# Shaping a minibinder for an SRPBCC domain protein

The target is an SRPBCC domain-containing protein from Phenylobacterium sp.: MRGVLLAAALFVAAPAVAEPAGTRGFEISGVVPAPPAKVFAVFTTPGGWKRLGVPFASVDFRLGGTIETNYDASAHVGQADNIKNQIVAFIPGRMLALRNIQAPPSFPYPKEFAATATVFEFRPAGAYATRVVVSGVGYGDGPAYDWLLDKFKQGDAWTLKALADSFAGKAQAPAATAPKFAKPAQP

The starting design is a 64-residue minibinder: MSLKEILEKILEIRRKKFPKPGGENAEVSIVIVDDDGNILAAFIAPPWLLRFIERRLKEEEEEE

Computed backbone of the complex, before any changes:
Amino acid sequence: MRGVLLAAALFVAAPAVAEPAGTRGFEISGVVPAPPAKVFAVFTTPGGWKRLGVPFASVDFRLGGTIETNYDASAHVGQADNIKNQIVAFIPGRMLALRNIQAPPSFPYPKEFAATATVFEFRPAGAYATRVVVSGVGYGDGPAYDWLLDKFKQGDAWTLKALADSFAGKAQAPAATAPKFAKPAQP
Amino acid sequence: MSLKEILEKILEIRRKKFPKPGGENAEVSIVIVDDDGNILAAFIAPPWLLRFIERRLKEEEEEE
Repeated sequence: MRGVLLAAALFVAAPAVAEPAGTRGFEISGVVPAPPAKVFAVFTTPGGWKRLGVPFASVDFRLGGTIETNYDASAHVGQADNIKNQIVAFIPGRMLALRNIQAPPSFPYPKEFAATATVFEFRPAGAYATRVVVSGVGYGDGPAYDWLLDKFKQGDAWTLKALADSFAGKAQAPAATAPKFAKPAQP
Repeated sequence: MSLKEILEKILEIRRKKFPKPGGENAEVSIVIVDDDGNILAAFIAPPWLLRFIERRLKEEEEEE
């Protein structure tokens, strides 16, 4: 075993218990023709988000840092209509977990969305490919969560296709649905 | 360190640091580094999300 130095920074000592709104979710996967480290970098760099068709992105890649995105190329950090996702867990090159902390004012279910999480896994599929698994977790019951689950399952499926196409050299379609880390196309 | 071992260590640290009932649900930041200072894993996710992540990574290890 390598010498592992464990450092724990106590962030919140005893918060109100943060239970999920429910146990519903989705899981989708696809094979991307690039090694895990390169695929992981797509989600953890501004250039990676631009590769996926998100013209504005700012990434503070650290625990508790934010990924801030907008479909408006003229956006800047700190805008109230930016989408902000907080990095709540990562294992470099293998796993990234995000939680939404800001949605645009027009987004219909910001409270419900913030109660969910998205987990990306980057599983080696040989030396030159990655099986990317995207899981939406913590979805409750009711119309808000039904809408969110439907839209983000579709958006993440689009993201997986765009990701795979970008490494295969194919042109990407514009984001017509609400990608997970971009401004929802609707409502 | 394997992905499973990383997550088991995080959950073990949480249980030991907060042994009383309800403490297993405390949010705490955990960073695991190697001797060179490279981050091997970093977590501030709530316990329900950590349990999900652990389960998924255990499944991956078993498939390999």

All structures here are predicted, and each binding outcome is computed from the modeled interface rather than measured.

In the starting model, the binder's second strand pairs with target strand residues V88 and F90 through backbone hydrogen bonds. Its second helix lies across the target's sheet, covering hydrophobic M95, A117, V119 and V137 and reaching charged E27, R94, E121 and R123. Its first strand pairs with the target's N-terminal segment.

## Step 1: A42->N/L49->K/R56->Y

Here is the prediction for A42->N/L49->K/R56->Y: binding is sharply down. Originally, binder A42 rests against target L63 and F90, binder L49 against target A117, and binder R56 forms salt bridges with target E27 and E121. The variant cannot be placed reliably. Putting lysine on a hydrophobic surface may be costly, but the three effects cannot be separated. The starting design stays.

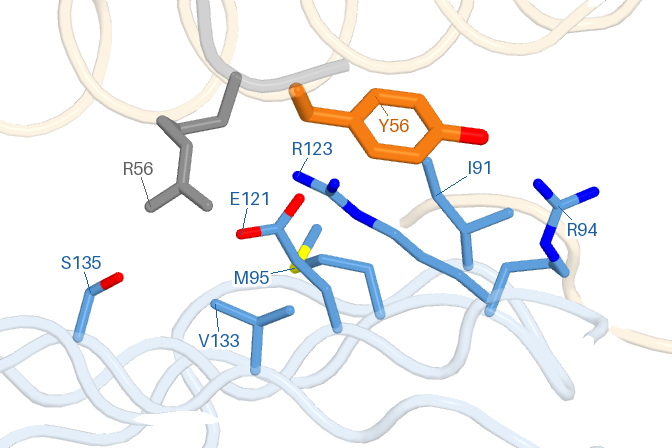
R56->Y overlaid on the earlier pose near target E121, R123 and S135, with the old side chain gray, the new one orange and target residues blue. Each close-up shows one of several predicted models, with close polar atoms joined by dashes; the text counts only contacts that most of the models share.

## Step 2: I44->L

For I44->L, predicted binding to the target is steady. Leucine keeps the contact with target L63 and the backbone hydrogen bond to target V88, but stops packing against V88. Binder A45 also loses its hydrogen bond there. Either hydrophobic isomer seems acceptable, and the mutation is not adopted.

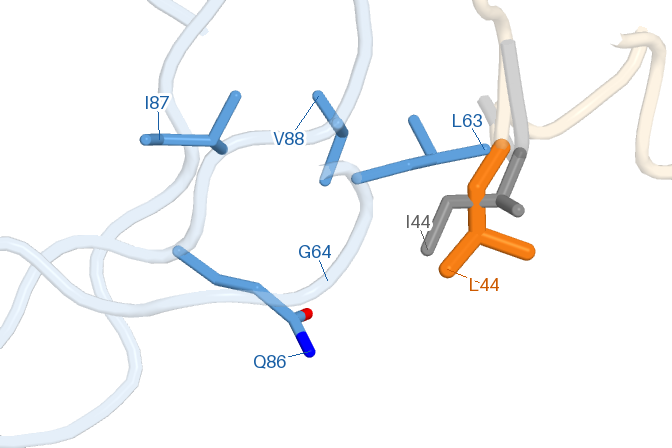
I44->L beside target L63 and V88.

## Step 3: L3->D/V31->I/I32->M

The complex bearing L3->D/V31->I/I32->M is predicted to be much looser than with the best design so far. Binder D3 gains a salt bridge to target R94. Meanwhile, binder position 31 switches its backbone partner from target A7 to A8, and position 32 moves from target L6 to V4. The altered strand pairing may outweigh the new bridge, though no single mutation can be blamed. All are dropped.

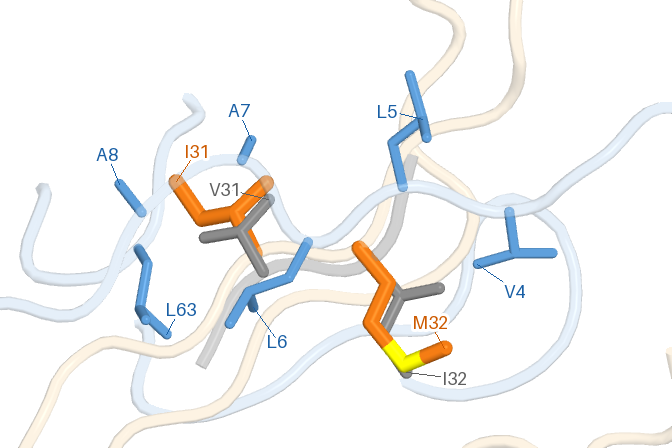
V31->I/I32->M along target V4 to A8.

## Step 4: V28->I

The modeled complex suggests that V28->I leaves binding essentially unchanged. Valine lies against target L10, whereas isoleucine only grazes target F11 and V12. The L10 contact therefore seems to contribute little. Valine stays.

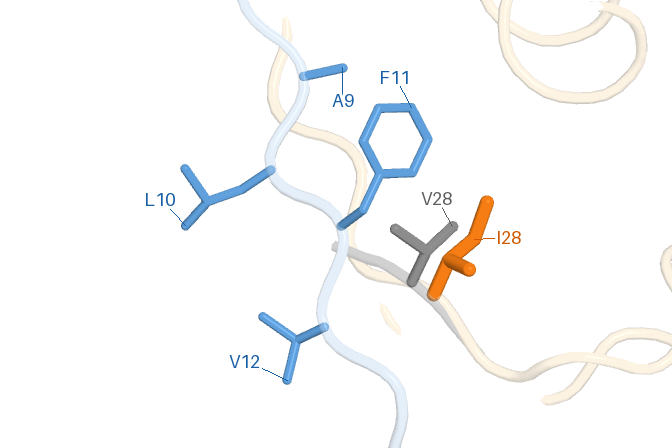
V28->I near target L10, F11 and V12.

## Step 5: S29->E

Here is the computed call for S29->E: binding is up. Serine packs and hydrogen-bonds with target A9; glutamate leaves that residue and leans on target L63. No salt bridge appears, so its longer reach may matter more than its charge. Elsewhere, binder D35 gains contact with target L5. The mutation is carried forward.

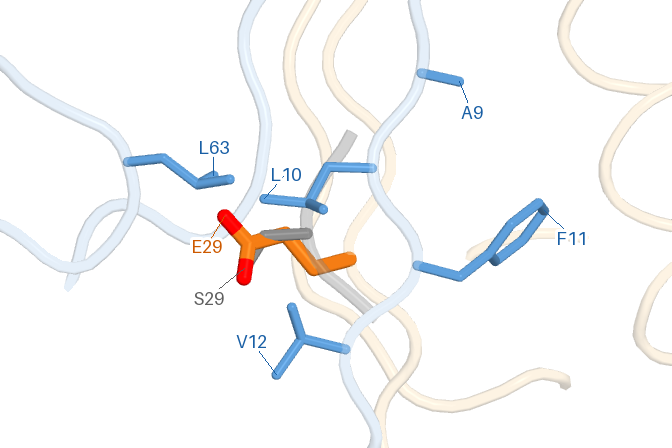
S29->E with target A9 and L63.

## Step 6: K17->L

For K17->L, expected binding to the target is lower. Lysine, in the binder's first helix, lies against target F11, while leucine merely brushes target A9. Lysine's long hydrocarbon stem may supply packing that the shorter, branched leucine cannot in this pose. Lysine stays.

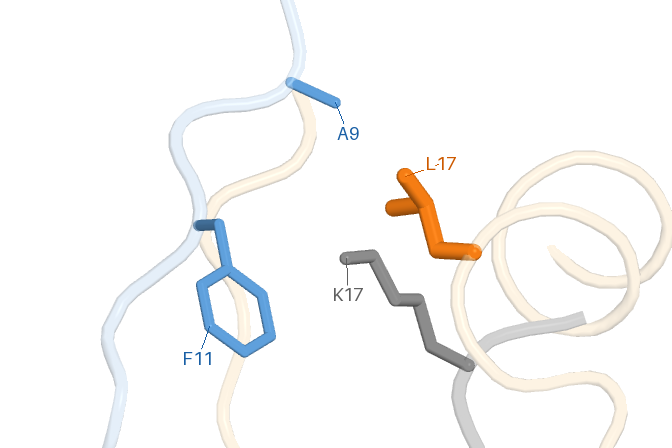
K17->L near target A9 and F11.

## Step 7: I13->K/V33->R/I44->L

The complex bearing I13->K/V33->R/I44->L is predicted to be tighter than with the best design so far. Binder I13 had contacted target A9 and F11, and binder V33 had skimmed target L6 and A7. Neither charged replacement holds a stable contact. Binder L44 retains target L63 and the backbone bond to V88.

The pose shifts, bringing binder A41 onto target I91 and taking binder E29 off target L63. The lost N-terminal contacts appear dispensable, but the contacts do not clearly explain the gain. All three mutations are kept.

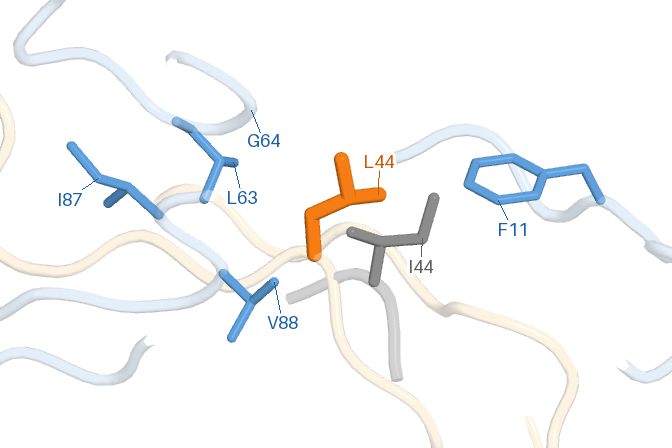
I44->L with target F11, L63 and V88.

## Step 8: A42->L/L49->I/R56->D

Modeling suggests that A42->L/L49->I/R56->D greatly loosens binding. No dependable arrangement emerges. Leucine may crowd the place where binder A42 meets target L63 and F90, and isoleucine may fit target A117 less well. Aspartate would put a negative charge where arginine paired with acidic target E27 and E121. Any of these could contribute, and none is kept.

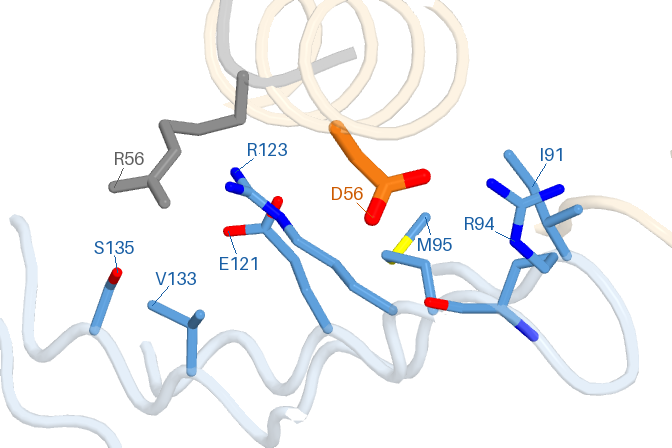
R56->D overlaid on the earlier pose near target E121, R123 and S135.

## Step 9: L57->F

Here is the prediction for L57->F: binding is down. Both side chains touch target I91. That residue loses binder A41 and regains binder L3, while binder E27 gains a salt bridge to target R99. The ring may disturb the fit around I91, though these mixed changes offer no clear cause. Leucine stays.

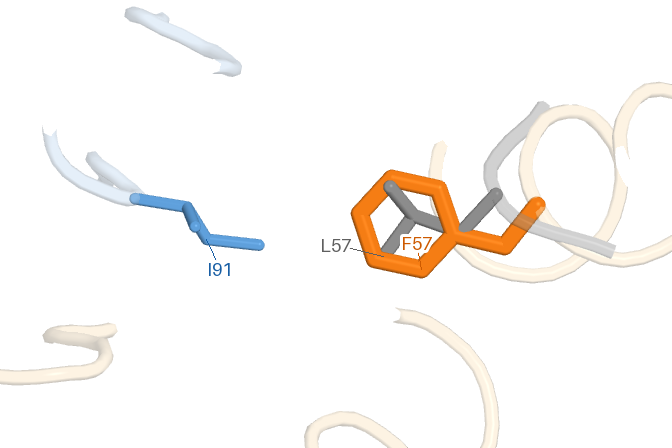
L57->F beside target I91.

## Step 10: F43->L/R56->Q

For F43->L/R56->Q, modeled binding to the target is higher. Binder L43 keeps target A89 but gives up target M95. At binder position 56, hydrogen bonds replace the salt bridges to target E27 and E121, and a positive charge beside target R123 disappears. A neutral amide plausibly suits this patch of mixed charge, but either mutation could account for the gain. Both go forward.

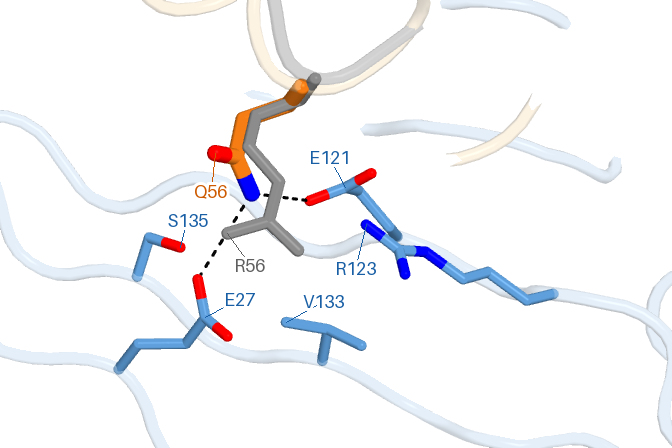
R56->Q among target E27, E121 and R123.

## Step 11: I39->K/A42->M/F52->T

The complex bearing I39->K/A42->M/F52->T is expected to be far looser than with the best design so far. Its placement is too uncertain to read new contacts. Previously, binder I39 and A42 both touched target F90, and binder F52 covered target V119, S135 and V137. Adding charge and bulk near F90 while removing an aromatic ring could spoil both patches. The set is discarded.

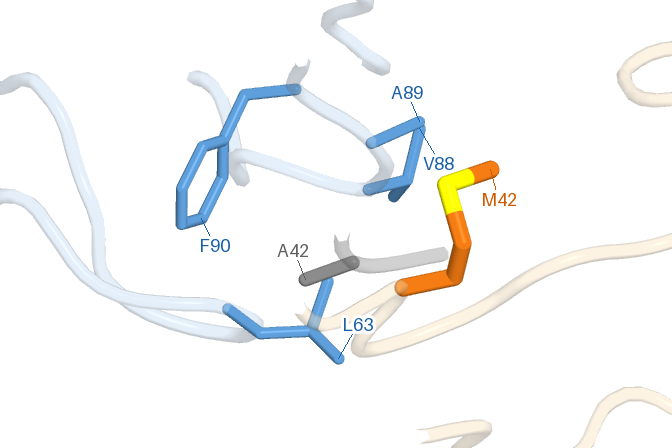
A42->M overlaid on the earlier pose near target L63 and F90.

## Step 12: K17->L/L40->A/E60->M

The modeled complex suggests that K17->L/L40->A/E60->M tightens binding. Binder E60 had bridged to target R94 and R123 while sitting near the like-charged target E121. Methionine packs against all three, perhaps relieving repulsion, and binder E59 picks up a bridge to R123. Binder L57 also gains target M95.

Binder position 40 remains peripheral, near target I91 and P92. Position 17 now lacks a lasting contact with either side chain, which may explain why the mutation rejected in step 6 is tolerated. All three are kept, with their individual shares unknown.

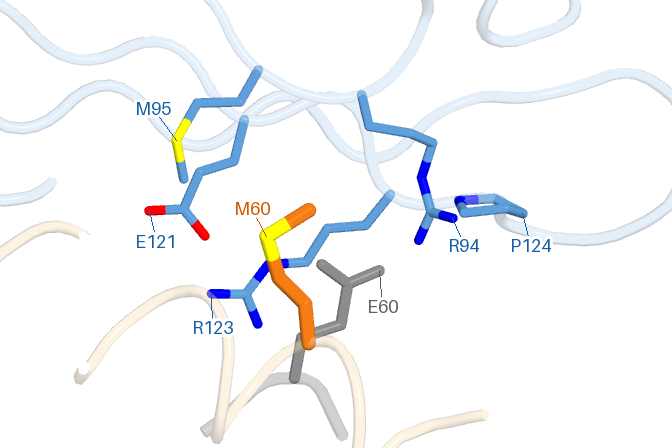
E60->M with target R94, E121 and R123.

## Step 13: Q56->R

Here is the computed call for Q56->R: binding is flat. Glutamine's hydrogen bond to target E121 gives way to salt bridges with target E27 and E121 and a hydrogen bond to target S135. Repulsion from target R123 may offset these. This tie cautions against crediting glutamine alone for step 10. Glutamine stays.

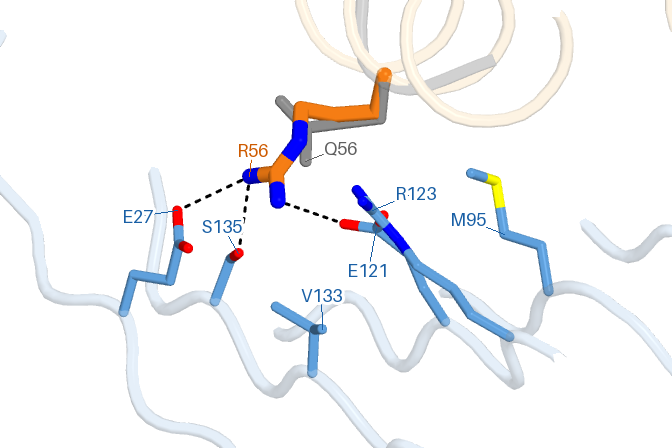
Q56->R among target E27, E121, R123 and S135.

## Step 14: E27->I

For E27->I, in a binder loop, predicted binding is lower. Glutamate's salt bridge to target R99 is lost, and a backbone hydrogen bond to target A13 appears. The charge pair seems the more valuable interaction, and glutamate is retained.

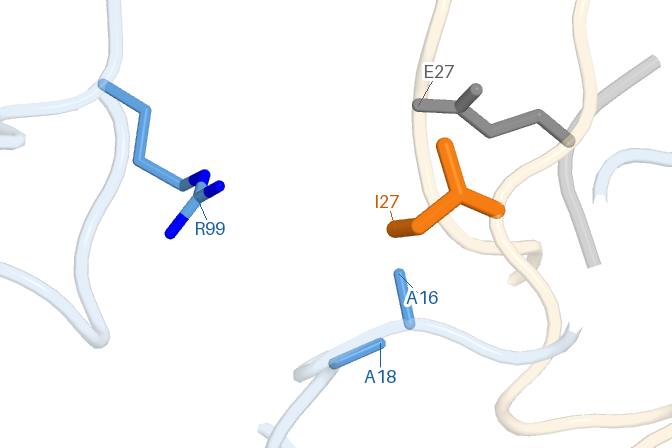
Binder E27->I near target A16, A18 and R99.

## Step 15: A40->M/A42->N/F52->W

The complex bearing A40->M/A42->N/F52->W is predicted to be looser than with the best design so far. Binder M40 only brushes target I91 and P92, binder N42 keeps target L63 and F90, and binder W52 still covers target V119, S135 and V137. All three side chains grow, so crowding is possible, but the nearly unchanged contacts do not explain the loss. None is adopted.

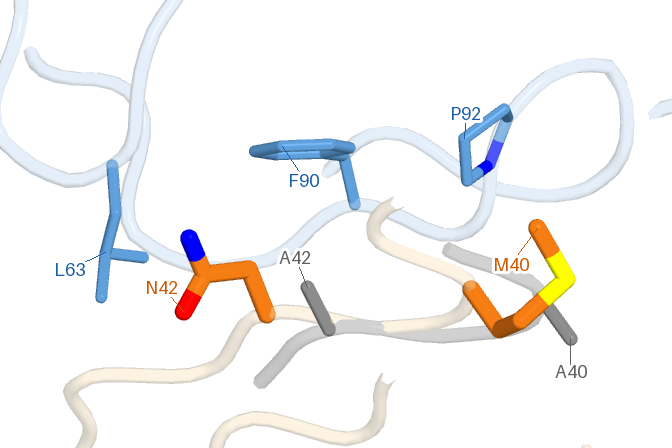
A40->M/A42->N near target L63, F90 and P92.

## The final design

The overall best comes from step 12 and is predicted to bind far better than the start, with a confidently modeled interface. It carries I13->K/K17->L/S29->E/V33->R/L40->A/F43->L/I44->L/R56->Q/E60->M.

Its sequence is: MSLKEILEKILEKRRKLFPKPGGENAEVEIVIRDDDGNIAAALLAPPWLLRFIERQLKEMEEEE

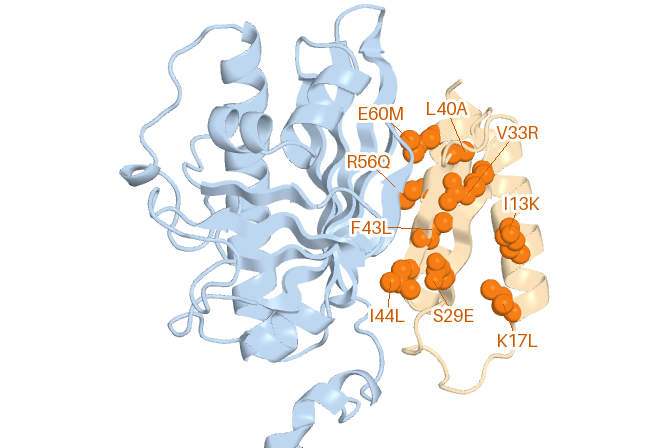
The final complex, with the target pale blue, the binder pale orange and side chains that differ from the start as orange spheres.

## What this target wants

The predictions favor a binder strand paired with target V88 and F90, with small alanine at binder position 42 and leucine or isoleucine at 44. On the adjoining helix, they favor hydrophobic W48, L49, F52, I53 and L57 covering the target's sheet, although W48 and I53 were never varied. Pairing with the target's N-terminal segment appears unnecessary.

At the charged edge, the favored binder has glutamine or arginine at 56, methionine at 60, and glutamates reaching target arginines, notably binder E27 to target R99. The predictions argue against phenylalanine at 57 and isoleucine at 27. They also disfavor enlarging 42, replacing L49 or F52, and placing aspartate or tyrosine at 56, though those warnings rest only on combined mutations.